How does a small helical protein grip a surface where oily side chains sit beside charged lysines and exposed backbone? Covering the nonpolar parts pays only if the polar groups nearby still find partners or water. That is the problem posed by this site on a DUF2505 family protein from Myxococcota.

The target: MARPHLTKLAGGGDKRVACERSRSPVSPRAMRKPTATHEIDCDPKTFWSVFWDDDEFTRKFYLEGLEFKECEILERTETLRRIRLVPKLNLPKPVVKVLGDKFGYEDYATLDREKNELRWKMKPNTLADKLTMEGVIRIEAAGDGKCIRRDEVSIEAKIFGVGKLVESSTEDEVRSAWDKESAFINRYLKQRG

The starting design, a 63-residue minibinder: MSLEGLNLGLFKGKEPILKFLVKMAETYDFTPKQMRLIIEDAFEGDEKKTETAADYFDRARKQ

Here is the predicted structure of the unmutated complex.
Amino acid sequence: MARPHLTKLAGGGDKRVACERSRSPVSPRAMRKPTATHEIDCDPKTFWSVFWDDDEFTRKFYLEGLEFKECEILERTETLRRIRLVPKLNLPKPVVKVLGDKFGYEDYATLDREKNELRWKMKPNTLADKLTMEGVIRIEAAGDGKCIRRDEVSIEAKIFGVGKLVESSTEDEVRSAWDKESAFINRYLKQRG
Amino acid sequence: MSLEGLNLGLFKGKEPILKFLVKMAETYDFTPKQMRLIIEDAFEGDEKKTETAADYFDRARKQ
């Protein structure tokens, strides 16, 4: 208690903040790591039976739920999935110009059912050395036929002048997608019965 | 859009970056938030240059 209290008083928040601000511009900014949490109307095993095992769900989600132009499941095993995706680019014009209106990517995902964890990476068809986007989906049982889906994503765009805009725009799209995914699967579960 | 009205001392040696920012601001109808992100990226997170340029572009676009 005394050390944290004395540190705060002795640290002179204004001086320390000012010094850190003065020196922060030379440091790389931290990578954006947005998170989100959603409730799903099924247990974890059912979640994976739809989200991973049900190719019709996957196609409907991307093509109808997210309005992607193309969705092709290239490979799906018990633990590996690859999907070729061409999104509808609802991004600012300079971002679309940088990505190209033919922008697409492969989603590479691995599933660990014992940990209820899915890890995924985007491999874009262009700018692969400048764009990094990868994430984790974790499912926790919540009782009463429900589970909690937790998402985390890392987004980095090393593109002069527009990198921050690309990262911010992509985060907005990812957050919108997460909300749509959770709503879509809950509707899909209700329709299955 | 003119670069007059900016603190030229603060932006000494940054003419190519300022010309890029003017071109972006004249070519696209960015919101203030979007323009700030472009400015921040162009100056590599330098807070004083970012705030000063963002304020200038905000005022200039309203005219």

Every structure and outcome here is computed, so the verdicts reflect predicted interfaces and not measured affinities. Each candidate is built on the best design so far, the baseline, and compared with it. Replacements are always in the binder.

Q: Phe20, in the binder's first helix, rests on the target's Phe160 and Gly161, while Asp46 and Glu47 make no steady contact. Does binding get worse or better with F20V+D46I+E47Q?

A: Much worse, most likely. No convincing complex emerges. Valine may be too short to replace the ring, but three simultaneous changes leave the cause open.

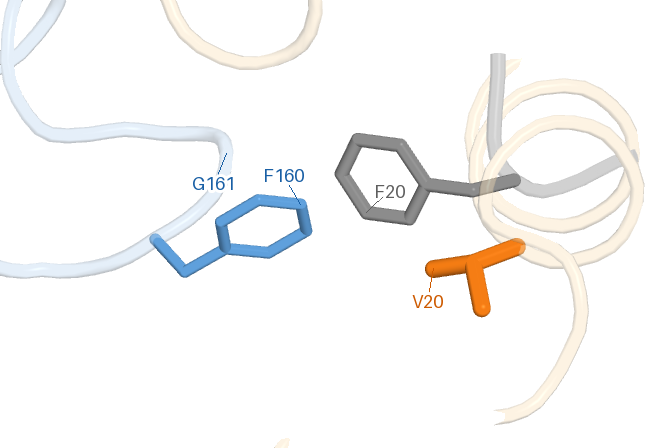
F20V beside the target's Phe160 and Gly161, with the old side chain gray, the new one orange and target residues blue. Throughout, dashed lines are the polar contacts of just the one model drawn; the text counts only contacts that most of the models share.

Q: Tyr28, in a binder loop, touches the target's Pro94; Pro16 and Thr27 have no lasting contact. Would P16K+T27K+Y28F disrupt binding?

A: No, predicted binding looks about the same. The binder shifts, Phe28 still meets Pro94, and neither lysine engages the target. The starting design remains the baseline.

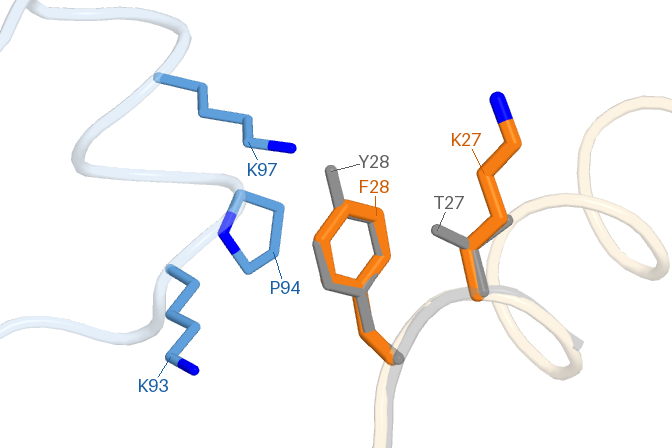
Y28F and T27K near the target's Lys93, Pro94 and Lys97.

Q: Asp41, in the second helix, lies against the target's Gly161 and Lys164 and hydrogen-bonds to their backbone. How does D41E rate?

A: Very harmful, most likely. The binder no longer settles into a credible position. Glutamate keeps the charge but adds a carbon, which suggests that these backbone bonds need aspartate's exact reach.

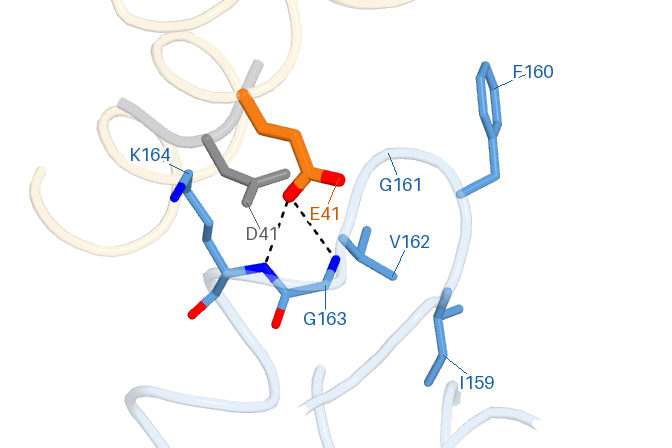
D41E beside the target's Ile159 through Lys164.

Q: The loop residue Phe30 touches the target's Pro94 and Leu165. Weaker or stronger: the binder with F30L?

A: Stronger, by prediction, and this becomes the baseline. Leu30 keeps Pro94 but gives up Leu165, and in the shifted pose the binder's Tyr28 also reaches the target's Lys93. A smaller nonpolar side chain may let the loop seat more comfortably.

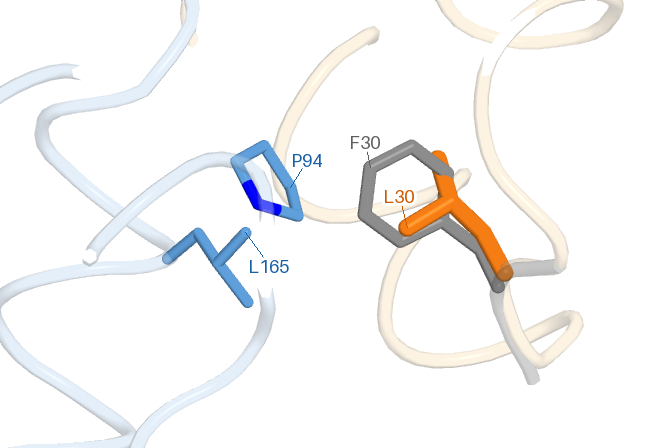
F30L with the target's Pro94 and Leu165.

Q: Thr27, in the first helix, has no steady partner on the target. Does binding get worse or better with T27K alone?

A: Much worse, most likely, with no reliable docking. The contacts do not explain it, and an earlier combination tolerated this same lysine.

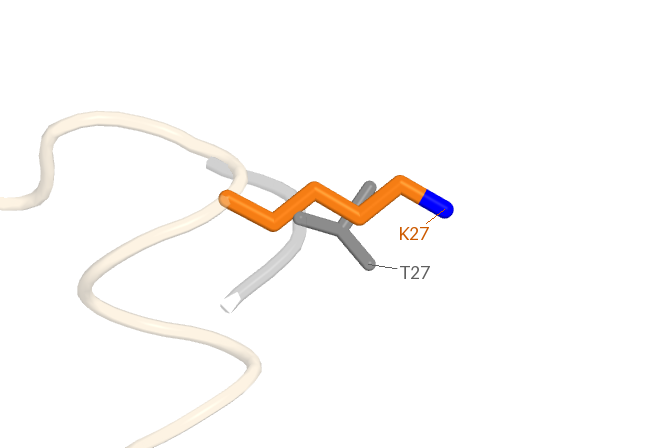
T27K, with no target residue close enough to draw.

Q: Tyr28 now lies against the target's Lys93 and Pro94. Would Y28F by itself disrupt binding?

A: Yes, severely: the prediction finds no dependable complex. Only a hydroxyl is removed, and no hydrogen bond to the target accounts for its importance. Since Phe28 was tolerated earlier, its effect seems to depend on the surrounding sequence.

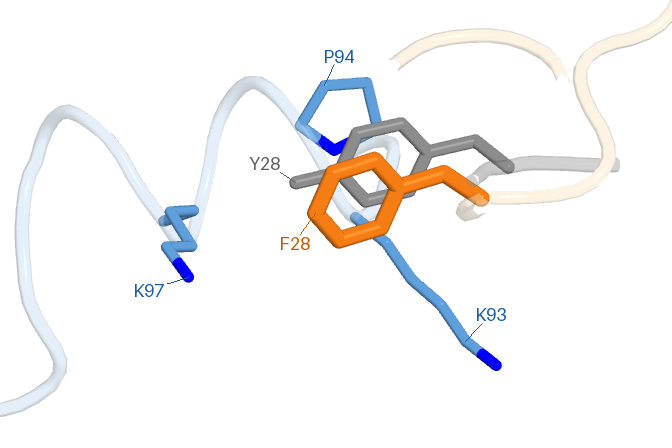
Y28F overlaid on the earlier pose, near the target's Lys93, Pro94 and Lys97.

Q: Phe20 covers the target's Phe160 and Gly161, while Asn7 and Thr27 stay clear of the target. How does N7D+F20Y+T27K rate?

A: Very harmful, most likely, as no trustworthy binding mode appears. T27K is a suspect, having done the same alone on this baseline, but the other two replacements cannot be judged separately here.

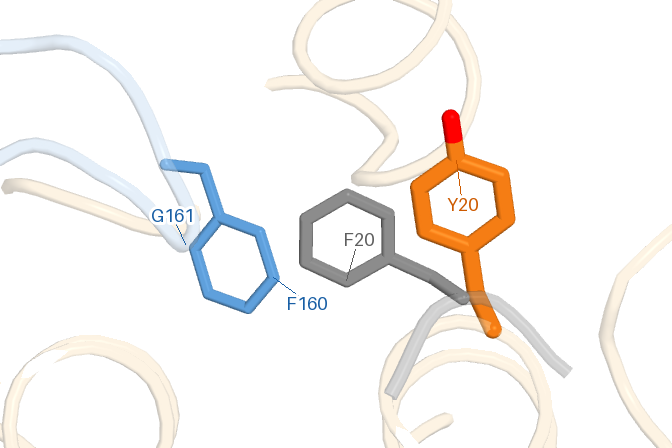
F20Y beside the target's Phe160 and Gly161.

Q: Tyr28 meets the target's Lys93 and Pro94, Asp41 bonds to the backbone of its Gly161 and Lys164, and Glu44 has no steady contact. Weaker or stronger: Y28L+D41A+E44D?

A: Far weaker in prediction, with no well-defined complex. Alanine cannot make aspartate's side-chain hydrogen bonds, and leucine removes the ring at position 28. Either loss could be responsible.

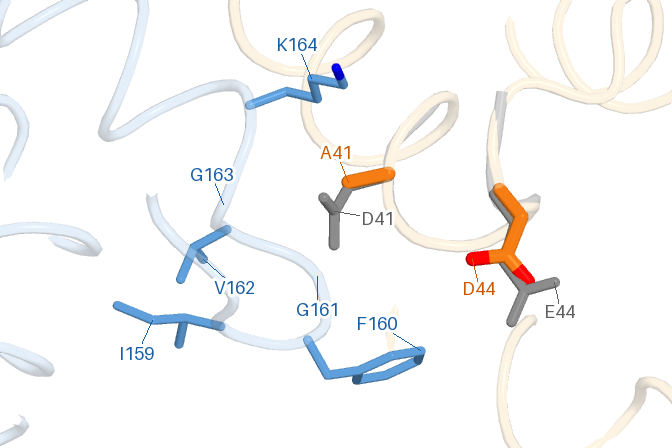
D41A and E44D overlaid on the earlier pose, by the target's Ile159 through Lys164.

Q: Leu30 sits on the target's Pro94. Does binding get worse or better with L30K?

A: Much worse, most likely. The binder finds no convincing placement. Lysine would bring a charge among the target's nonpolar Pro94, Val95, Val162 and Leu165, where shedding its water is probably costly.

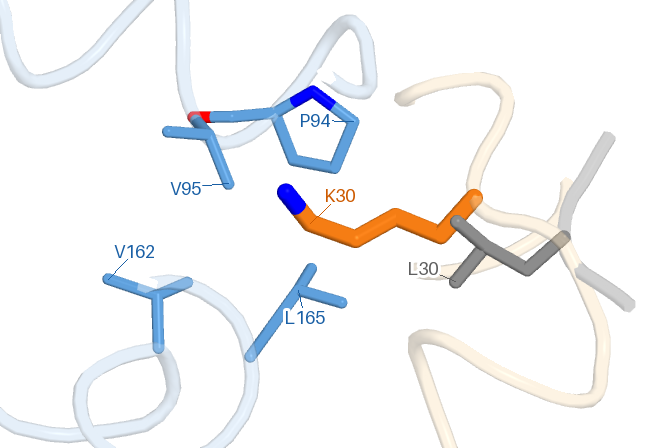
L30K overlaid on the earlier pose, among the target's Pro94, Val95, Val162 and Leu165.

Q: Phe20 touches the target's Phe160 and Gly161, Leu30 its Pro94, and Asp41 the backbone at Gly161 and Lys164. Would F20T+L30M+D41Y disrupt binding?

A: Yes, predicted binding is badly disrupted, leaving no clear pose to inspect. Threonine shrinks a packing residue, and tyrosine puts a bulky ring where a short carboxylate fitted. Both are plausible causes, and methionine's own effect is unknown.

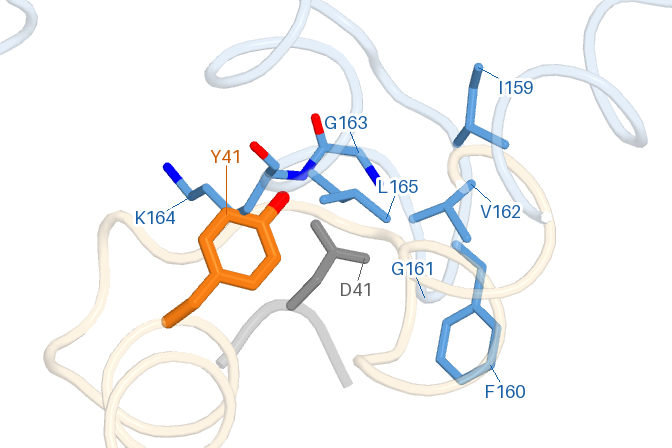
D41Y overlaid on the earlier pose, against the target's Ile159 through Leu165.

Q: Tyr28 contacts the target's Lys93 and Pro94, Leu30 also meets Pro94, and Glu44 has no lasting partner. How does Y28F+L30P+E44D rate?

A: Neutral, most likely, so the baseline stands. The binder shifts, and Phe28 touches Lys93, Pro94 and now Lys97, while Pro30 and Asp44 make no steady contact. Proline may reshape the loop to suit phenylalanine, though this candidate does not isolate that effect.

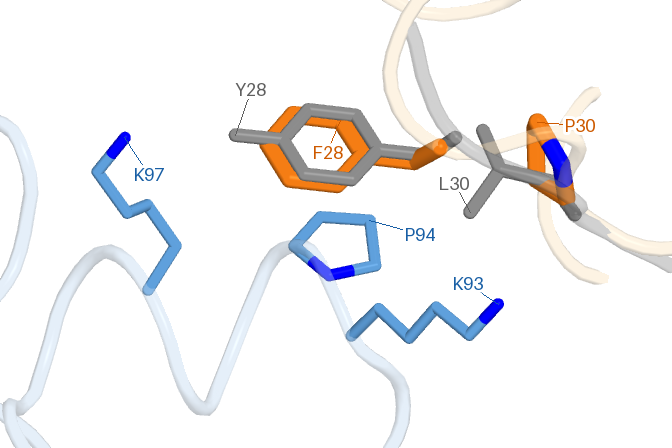
Y28F and L30P near the target's Lys93, Pro94 and Lys97, with the old binder overlaid on the new pose.

Q: Asn7 sits in a binder loop without steady target contact. Weaker or stronger: the binder with N7D?

A: Stronger, the prediction says, and N7D joins F30L in the baseline. Asp7 makes no steady contact either, so the interface offers no direct explanation. The added negative charge might act on the binder's own structure.

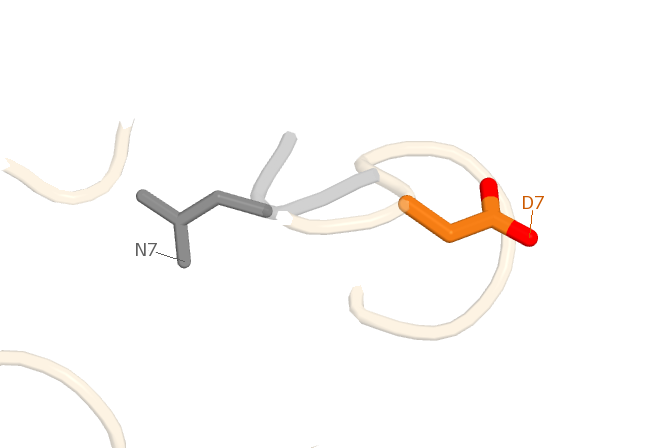
N7D with the old binder overlaid on the new pose and no target residue close enough to draw.

Q: Phe20 still rests on the target's Phe160 and Gly161; Thr27 and the third helix's Lys49 do not engage it. Does binding get worse or better with F20Y+T27K+K49L?

A: Better, most likely, and all three are carried forward. Tyr20 keeps the ring's contacts, and the binder's Ile38 now reaches Gly161. Lys27 comes near the target's Lys97, a pairing of like charges that is unlikely to help.

This sequence differs from the poorly faring N7D+F20Y+T27K candidate only by K49L, so that replacement makes the difference between them. Leu49 has no steady target contact, but it may stabilize the binder's helices.

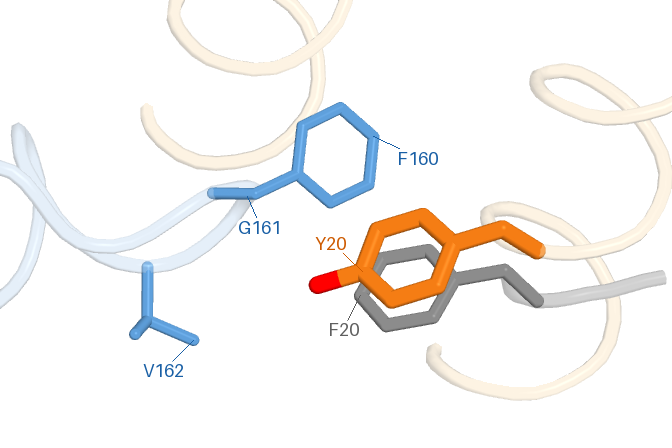
F20Y with the target's Phe160, Gly161 and Val162.

Q: Tyr28 continues to lie on the target's Lys93 and Pro94. Would Y28H disrupt binding?

A: Yes, binding is predicted to weaken. The pose moves, and His28 keeps Pro94 but loses Lys93. A smaller, more polar ring probably covers the lysine's hydrocarbon stem less well.

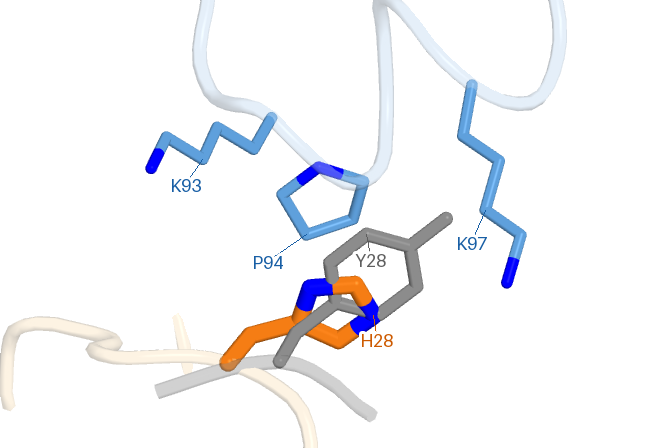
Y28H near the target's Lys93, Pro94 and Lys97.

Q: Ala42, in the second helix, touches the target's Phe160. How does A42L rate?

A: Very harmful, most likely. Leu42 reaches both Phe160 and Gly161, and Asp41 gains a hydrogen bond to the backbone of the target's Gly163. But Tyr20 loses Phe160 and Gly161, and Ile38 loses Gly161. The larger side chain seems to crowd out more valuable packing.

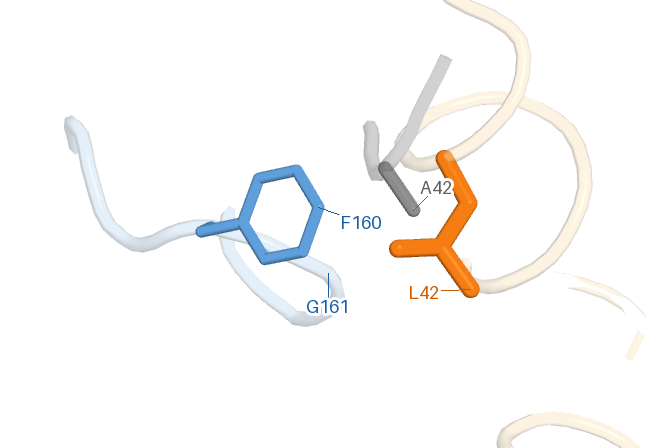
A42L against the target's Phe160 and Gly161.

Q: Leu37, also in the second helix, lies across the target's Lys164 and Leu165. Weaker or stronger: the binder with L37F?

A: Weaker, by prediction. Phe37 keeps both partners and adds the target's Ser168, so lost contacts are not the explanation. A rigid ring may simply fit this helical surface less well than leucine.

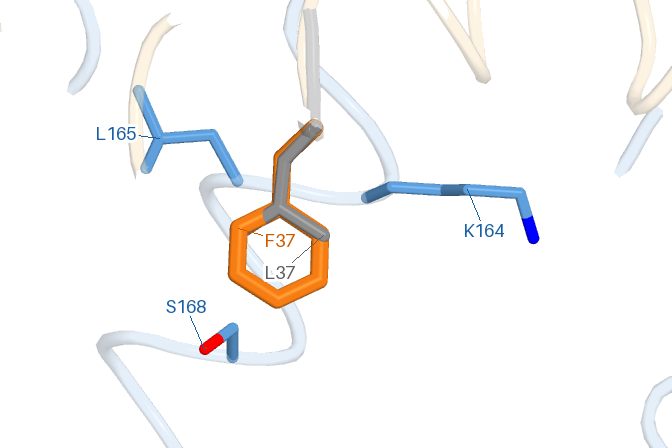
L37F by the target's Lys164, Leu165 and Ser168, with the old binder overlaid on the new pose.

The best design overall is N7D+F20Y+T27K+F30L+K49L, which has a confidently modelled interface and is predicted to bind far better than the start.

Its sequence: MSLEGLDLGLFKGKEPILKYLVKMAEKYDLTPKQMRLIIEDAFEGDEKLTETAADYFDRARKQ

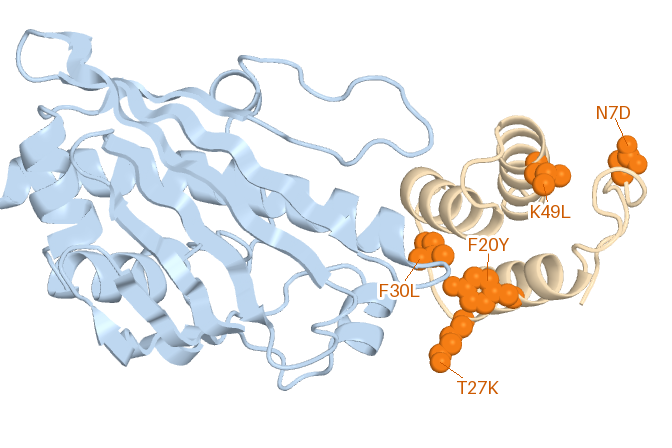
The final complex, with the target pale blue, the binder pale orange and side chains changed from the start as orange spheres.

So what does this target want? At its Phe160 and Gly161 loop, the predictions favor an aromatic ring at binder position 20, a small alanine at 42, and aspartate at 41 to hydrogen-bond with the backbone of Gly161 and Lys164. The target's Leu165 is covered by the binder's Gln34, Leu37 and Ile38, with leucine preferred to phenylalanine at 37.

Around the target's Pro94, they favor nonpolar packing from the binder's Met24 and Leu30, plus Tyr28, which also covers Lys93. Phenylalanine at 28 is tolerated only in some combinations. Away from the interface, Asp7 and Leu49 help for reasons the contacts do not reveal.

The predictions argue against glutamate at 41, lysine at 30, histidine at 28 and extra bulk at 37 or 42. On this surface, a side chain that touches more of the target does not necessarily make a better design.